Target, a PIN domain-containing protein from Pseudomonadota: MITVFLDSNVLISALIGSAHSAPVVLVDWLASSPAVALITGRCCIQEAEKNLARKLPQALPLWQQFVNASDIHIVPCPRKSITGINAKDAAIVAAAVSASATHFVTGDKRLLAEMRAAKSKLPRALTPREMLEALLAQG

Starting binder, a 114-residue nanobody (VHH): QVQLQESGGGLVQAGGSLRLSCAASGSISSFIVVGWYRQAPGKQREFVAISLNERTLNAGSVKGRFTISRDNAKNTVYLQMNSLEPEDTAVYYCNVQNWDSSYWGQGTQVTVSA

Structure prediction before any mutation:
Amino acid sequence: MITVFLDSNVLISALIGSAHSAPVVLVDWLASSPAVALITGRCCIQEAEKNLARKLPQALPLWQQFVNASDIHIVPCPRKSITGINAKDAAIVAAAVSASATHFVTGDKRLLAEMRAAKSKLPRALTPREMLEALLAQG
Amino acid sequence: QVQLQESGGGLVQAGGSLRLSCAASGSISSFIVVGWYRQAPGKQREFVAISLNERTLNAGSVKGRFTISRDNAKNTVYLQMNSLEPEDTAVYYCNVQNWDSSYWGQGTQVTVSA
Repeated sequence: MITVFLDSNVLISALIGSAHSAPVVLVDWLASSPAVALITGRCCIQEAEKNLARKLPQALPLWQQFVNASDIHIVPCPRKSITGINAKDAAIVAAAVSASATHFVTGDKRLLAEMRAAKSKLPRALTPREMLEALLAQG
Repeated sequence: QVQLQESGGGLVQAGGSLRLSCAASGSISSFIVVGWYRQAPGKQREFVAISLNERTLNAGSVKGRFTISRDNAKNTVYLQMNSLEPEDTAVYYCNVQNWDSSYWGQGTQVTVSA
């Protein structure tokens, strides 16, 4: 079972991106695969909603439809520090670890670098495009 | 800056149809969200229909009766309104939005008589 944790920026990109973009394809098309489970944290949902309310408020009704219709499972975000991970991202990464995610998808280049360099056993950190490529290689 | 001009409003009998147009001075394909909103006398402005890429959503009050569409070549957003009811009487506004920016038209009056 491949369990893919989606960061808040990936959720926003899956809503607002073009139909051909990696975040949209990942969430809208490949999420229905029985070999893949998509998850995110409650804190990621809240962060995405806060950013949309501030920067793209007209999208909020579609965001709610998107969340309700998606096959993305929402998990709790524990309050934990993670060695090597900036405090602002610690709860998100901890949510992925606690949910036993195999992969962590983010567009945040700094977070990618931190997770890849971390000495702890963390989910494999990937961009949306890298995640799609990994899923297609499974196939 | 983008300017929006609505047209196509007017007086129509209940059960009738109208098509609203919103002409943009710039490219509408560059906006994340396009939509139609309305404000009836004494009420707050409410969304009617919005479009984001291939996704659309209609307000429950217009379910199945209204359709948003766009023609990128003409930089125009449309609202097809069928089976009009007196409760649809309002000023209809076009809106386009990008990340951290929003533009509104001046509105067009739609009046549905019983």

The site is mostly helical. Target Ile12, Leu15, Ile16, Leu56, Pro61 and Leu62 provide a hydrophobic surface, while Lys55, Gln58 and the backbone from Ala14 to Gly17 offer polar partners. The nanobody meets it with all three CDRs and some framework. Numbering is sequential along each chain and follows no antibody scheme.

Every structure and binding effect described here is a computed prediction, not a measurement. Each design is made from, and compared with, the best one so far, called the reference.

## Design 1: Arg55Phe

Arg55Phe, in CDR2, is predicted to bind far worse, so the starting nanobody remains the reference. The arginine hydrogen-bonds to the backbone of target Ala14 and Leu15 and rests against Leu15. The variant cannot be placed reliably on the target, plausibly because phenylalanine has no side-chain donors for those bonds.

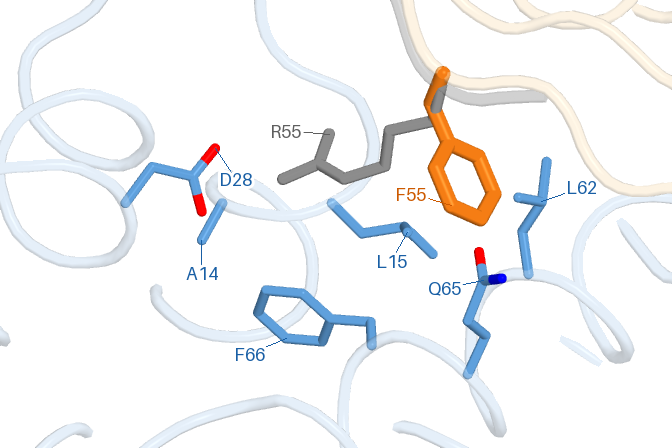
Arg55Phe laid onto the reference pose, with the old side chain gray, the new one orange, and target residues, including Ala14, Leu15 and Asp28, blue. Here and below, any dashes link polar atoms that lie close in one sampled model; the description keeps to bonds found in a majority of the models.

## Design 2: Leu57Gly

Leu57Gly, also in CDR2, is computed to be favorable and becomes the reference. Leucine lies against target Pro61 and Leu62, whereas glycine only grazes Leu62 and Gln65. Nearby, binder Glu54 gains contact with target Ser18 and Ala19, and binder Arg55 reaches target Phe66. Some contacts are lost, including hydrogen bonds to the backbone of target Gly17 and Lys55. Glycine's small size and flexibility may let CDR2 settle in a way that outweighs the losses.

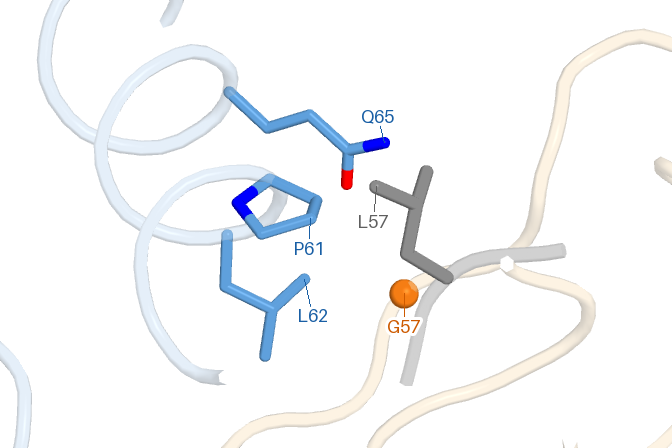
Leu57Gly beside target Pro61, Leu62 and Gln65.

## Design 3: Ser101Ala

Predicted binding is essentially unchanged by Ser101Ala in CDR3, and the edit is not kept. Neither residue makes lasting contact with the target, so the hydroxyl appears to contribute little.

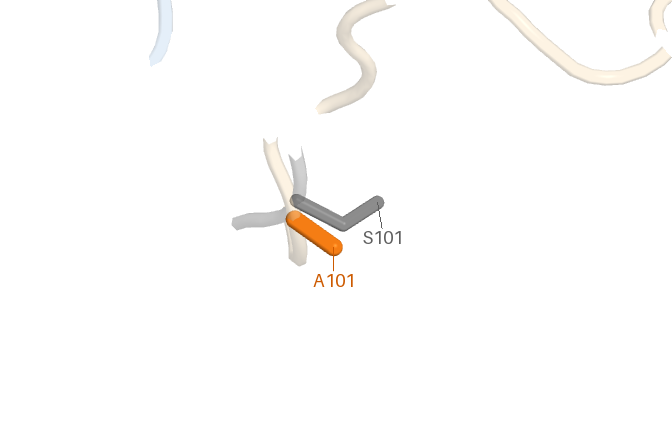
Ser101Ala, with no target residue close enough to draw.

## Design 4: Ile32Gln

Ile32Gln, in CDR1, is predicted to weaken binding greatly and is dropped. Isoleucine sits against target Ile16 and Leu56, while glutamine finds no consistent partner. Next door, binder Val33 loses target Ala59, and CDR2 loses contacts with target Ser18 and Leu15. A polar amide is probably a poor match for these two aliphatic side chains.

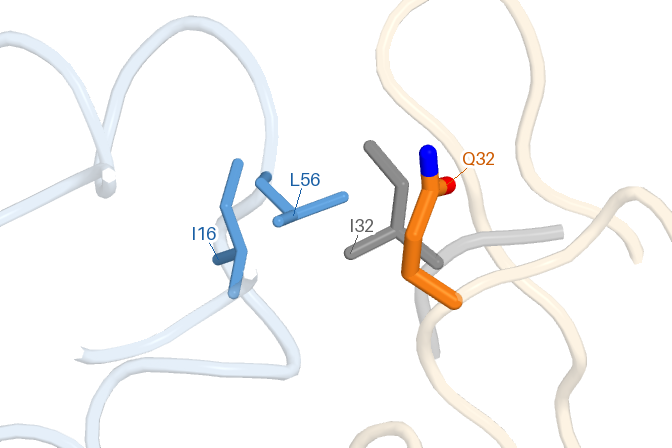
Ile32Gln with target Ile16 and Leu56.

## Design 5: Leu52Ile

With Leu52Ile in CDR2, the nanobody is predicted to bind better, and the edit joins Leu57Gly in the reference. Leucine touches target Leu15 and Leu62; isoleucine keeps both and adds Ile16 and Ala59. Binder Asn53 recovers its hydrogen bond to the target Gly17 backbone, binder Arg55 shifts its packing from target Leu15 to Leu62, and binder Glu54 draws back from target Ser18 and Ala19. The two residues are isomers, so the gain likely comes from shape, with a branch nearer the backbone fitting this patch more closely.

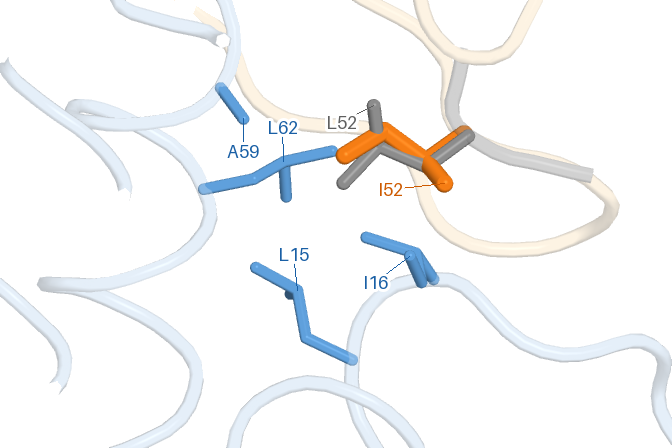
Leu52Ile among target Leu15, Ile16, Ala59 and Leu62.

## Design 6: Gly57Tyr

Gly57Tyr is computed to be strongly unfavorable, so glycine stays. The ring lies against target Pro61, Leu62 and Gln65, where glycine makes little contact, but binder Arg55 loses its hydrogen bond to the target Leu15 backbone. The added bulk may disturb a more valuable neighbor in CDR2.

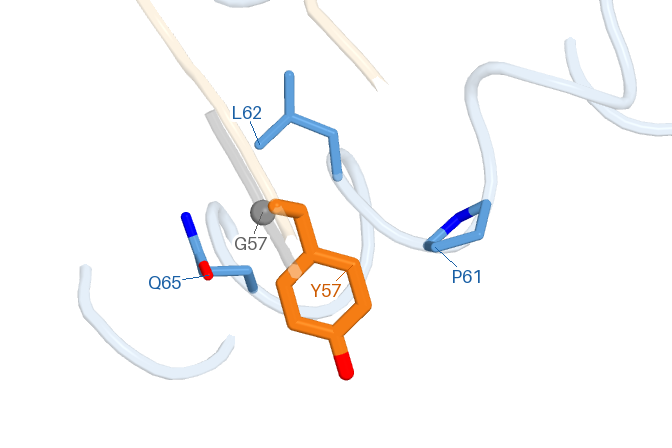
Gly57Tyr beside target Pro61, Leu62 and Gln65.

## Design 7: Ile50Phe

At the start of CDR2, Ile50Phe is predicted to bind far worse and is discarded. Isoleucine covers target Pro61 and Leu62, and with phenylalanine no dependable binding arrangement emerges. Both are hydrophobic, which suggests that the larger, rigid ring does not fit.

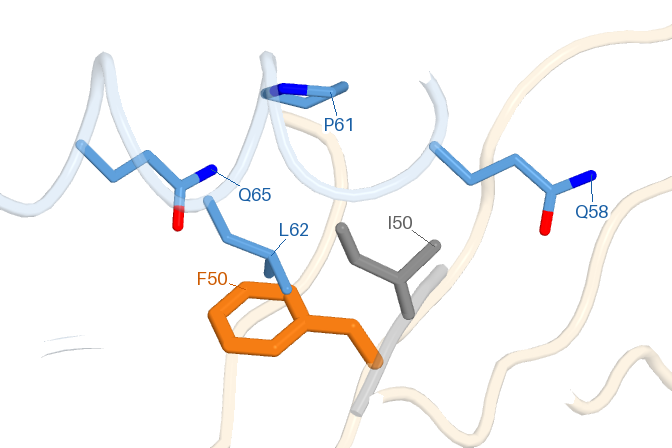
Ile50Phe with target Gln58, Pro61, Leu62 and Gln65.

## Design 8: Glu54Ser

Glu54Ser, in CDR2, is computed to be roughly neutral and is not carried forward. Either side chain only brushes target Ala19. Contacts shift elsewhere, with binder Asn58 reaching target Gln65 through a backbone hydrogen bond and binder Trp104 meeting target Gln58, but to no net benefit. The glutamate's charge seems dispensable.

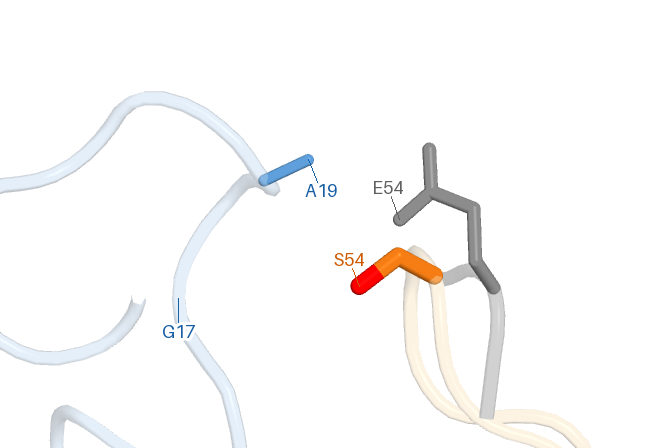
Glu54Ser near target Gly17 and Ala19.

## Design 9: Arg55Ser

Arg55Ser is predicted to weaken binding sharply, and arginine is retained. In the current reference it hydrogen-bonds to the backbone of target Ala14 and Leu15, forms a salt bridge with Asp28, and lies along Leu62 and Phe66. The serine variant has no trustworthy placement. Serine can donate a hydrogen bond, but is presumably too short to reach these partners, and it carries no charge.

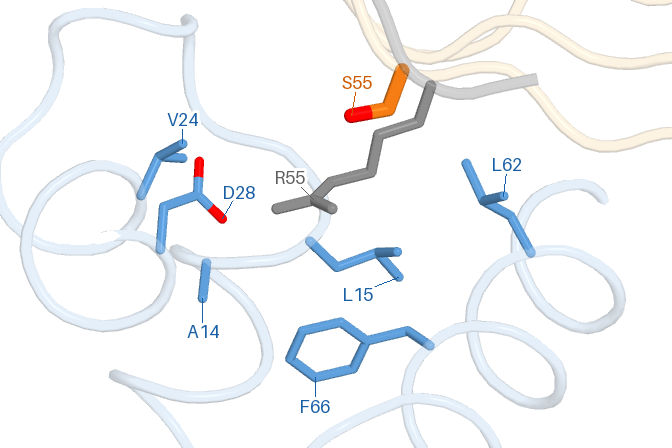
Arg55Ser with target Ala14, Leu15, Val24, Asp28, Leu62 and Phe66.

## Design 10: Gly57Phe

The Gly57Phe design is predicted to bind far worse, leaving the reference as it is. Like tyrosine, phenylalanine adds packing against target Pro61, Leu62 and Gln65. Again binder Arg55 suffers, this time losing its salt bridge to target Asp28 and its contact with Phe66. The shared result points to ring bulk, rather than the tyrosine hydroxyl, as the likely problem.

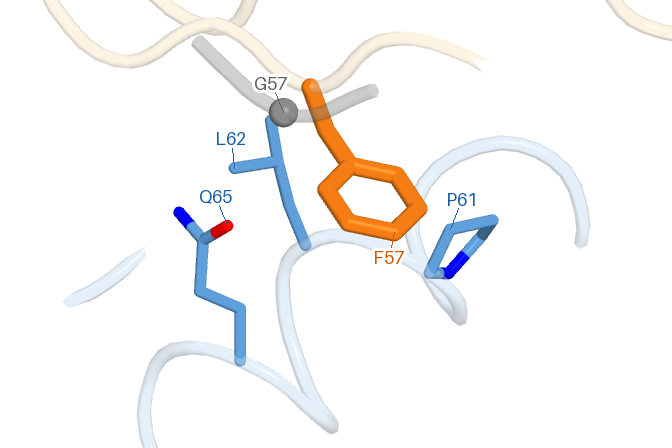
Gly57Phe beside target Pro61, Leu62 and Gln65.

## Design 11: Arg55Val

Arg55Val is computed to be highly unfavorable and is set aside. Valine cannot reproduce arginine's bonds to the target backbone or to Asp28, and the variant's position on the target is uncertain. An aromatic, a small polar and a branched aliphatic replacement all fare badly, suggesting that this spot needs arginine's combination of reach, donors and charge.

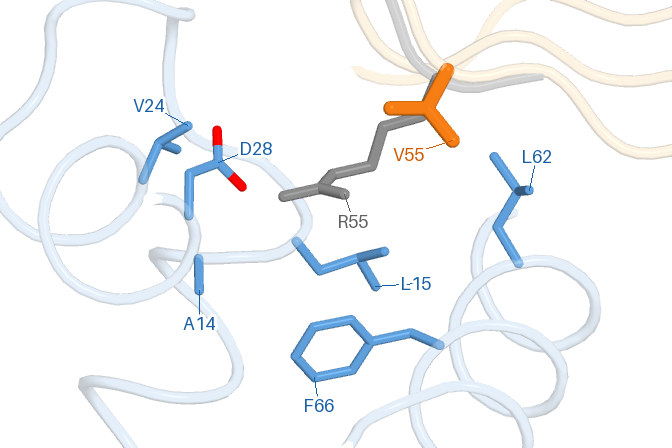
Arg55Val with target Ala14, Leu15, Val24, Asp28, Leu62 and Phe66.

## Design 12: Asn58Tyr

Asn58Tyr, in CDR2, makes no appreciable difference to predicted binding and is not adopted. Asparagine skims target Gln65, while the tyrosine variant forms a backbone hydrogen bond to it, and binder Arg55 regains packing against target Leu15. Neither gain uses the ring directly, which fits a tolerant position at the edge of the interface.

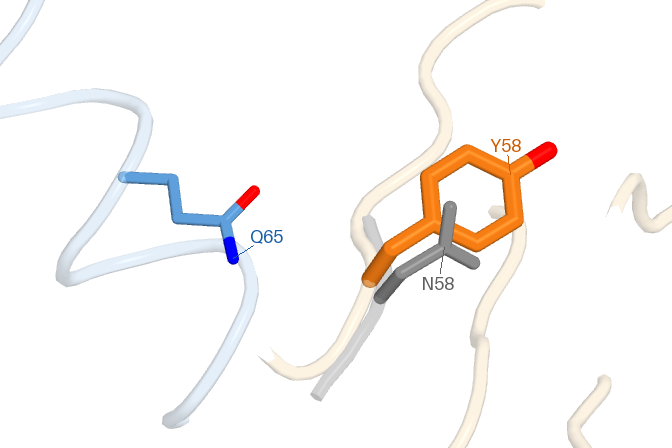
Asn58Tyr next to target Gln65.

## Design 13: Ile32Leu

Ile32Leu is predicted to weaken binding, though less severely than glutamine does, and isoleucine stays in CDR1. Leucine holds on to target Leu56 but loses Ile16. New contacts between binder Glu54 and target Ala19 apparently do not compensate. Hydrophobicity seems to do only part of the job here, with isoleucine's shape needed to span both target residues.

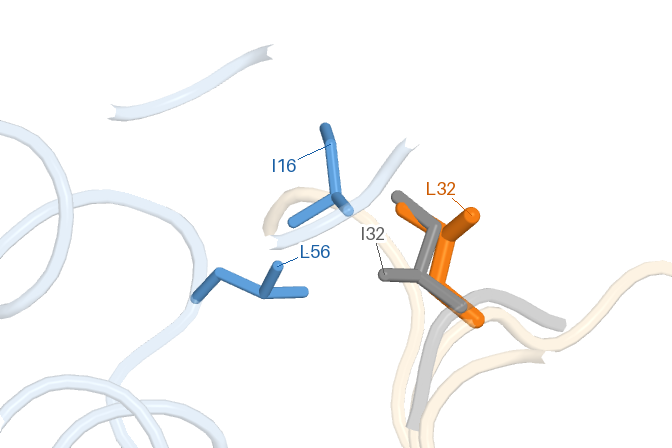
Ile32Leu with target Ile16 and Leu56.

## Design 14: Ile50Tyr

Ile50Tyr is computed to be very unfavorable and is not kept. Isoleucine's fit against target Pro61 and Leu62 gives way to a complex too uncertain to interpret. With or without a hydroxyl, an aromatic ring is probably too large for this space.

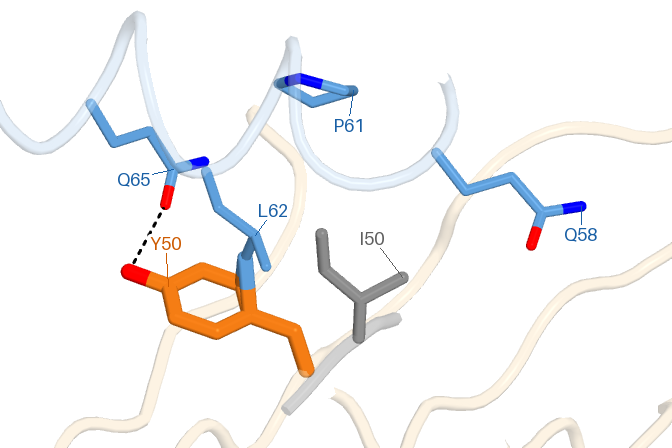
Ile50Tyr with target Gln58, Pro61, Leu62 and Gln65.

## Design 15: Gln97Leu

With Gln97Leu in CDR3, the nanobody is predicted to bind far worse, so the reference stands. Glutamine lies against target Leu56, Pro57 and Gln58 and hydrogen-bonds to the Gln58 backbone. The leucine variant yields no reliable complex. From this design alone, either the missing hydrogen bond or the branched shape could be responsible.

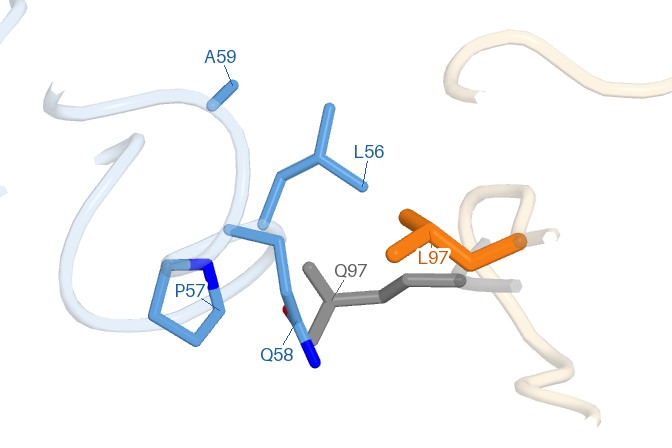
Gln97Leu beside target Leu56, Pro57, Gln58 and Ala59.

## Design 16: Asn95Tyr

Asn95Tyr, at the base of CDR3, is predicted to bind about as well as the reference and is left out. Tyrosine turns a glancing contact with target Gln58 into real packing, but binder Ile50 loses target Pro61. The two changes may cancel.

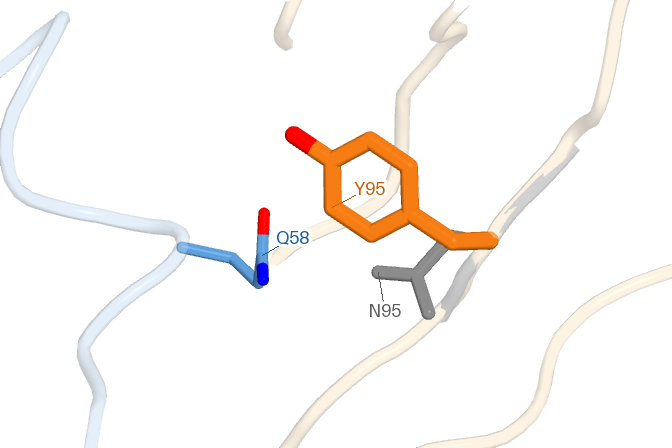
Asn95Tyr next to target Gln58.

## Design 17: Gln97Ala

Gln97Ala is predicted to strengthen binding and enters the reference. Alanine still touches target Gln58, but gives up Leu56, Pro57 and the backbone hydrogen bond. In exchange, binder Trp99 gains contact with target Leu52, and binder Ser102 hydrogen-bonds to target Gln58. Glutamine's hydrogen bond therefore looks dispensable, making shape the likelier trouble with leucine. A small side chain may let the rest of CDR3 sit closer.

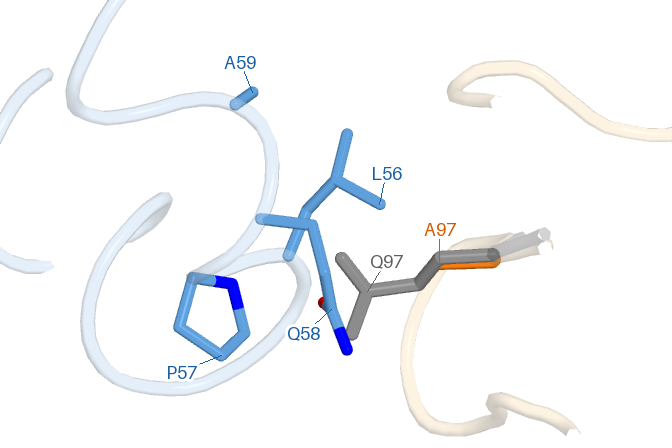
Gln97Ala beside target Leu56, Pro57, Gln58 and Ala59.

## The final design

The best design overall is Leu52Ile + Leu57Gly + Gln97Ala. It is predicted to bind far better than the starting nanobody, and its interface is modelled with confidence.

Final sequence: QVQLQESGGGLVQAGGSLRLSCAASGSISSFIVVGWYRQAPGKQREFVAISINERTGNAGSVKGRFTISRDNAKNTVYLQMNSLEPEDTAVYYCNVANWDSSYWGQGTQVTVSA

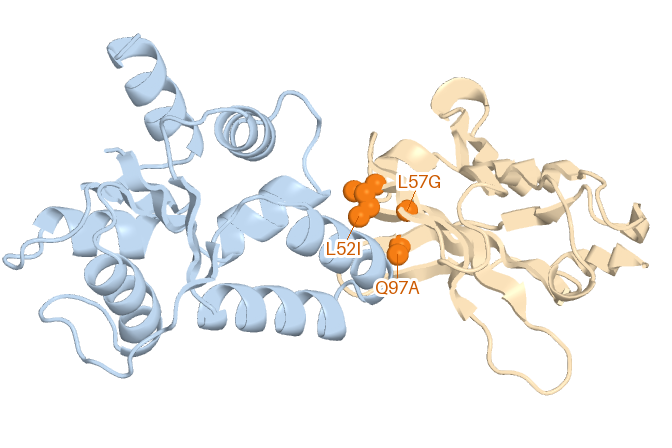
The whole final complex, with the target pale blue, the binder pale orange, and side chains that differ from the start as orange spheres.

## What this target wants from a binder

The predictions favor branched aliphatic side chains on the hydrophobic surface: binder Ile32 against target Ile16 and Leu56, binder Ile50 against Pro61 and Leu62, and binder Ile52 across Leu15, Ile16, Ala59 and Leu62. Isoleucine is preferred to leucine at both 32 and 52.

They also favor keeping binder Arg55, which bonds to the backbone of target Ala14 and Leu15 and lies along Leu62 and Phe66. Its salt bridge to target Asp28 appears in some models but is not among the final contacts. Binder Val33, Asn53, Trp99 and Asp100 carry interface too, with Trp99 spanning target Ile12, Ile16, Leu52, Lys55 and Leu56, though no edit tests them.

At binder positions 57 and 97, the predictions favor small residues, glycine and alanine respectively, apparently because they let neighbors engage the target. The edits tried at 54, 58, 95 and 101 make little difference. The changes to avoid, by these predictions, are aromatic rings at 50 or 57, glutamine at 32, leucine at 97 and loss of Arg55. On this surface, an edit's effect on neighboring residues can matter more than the contacts it makes itself.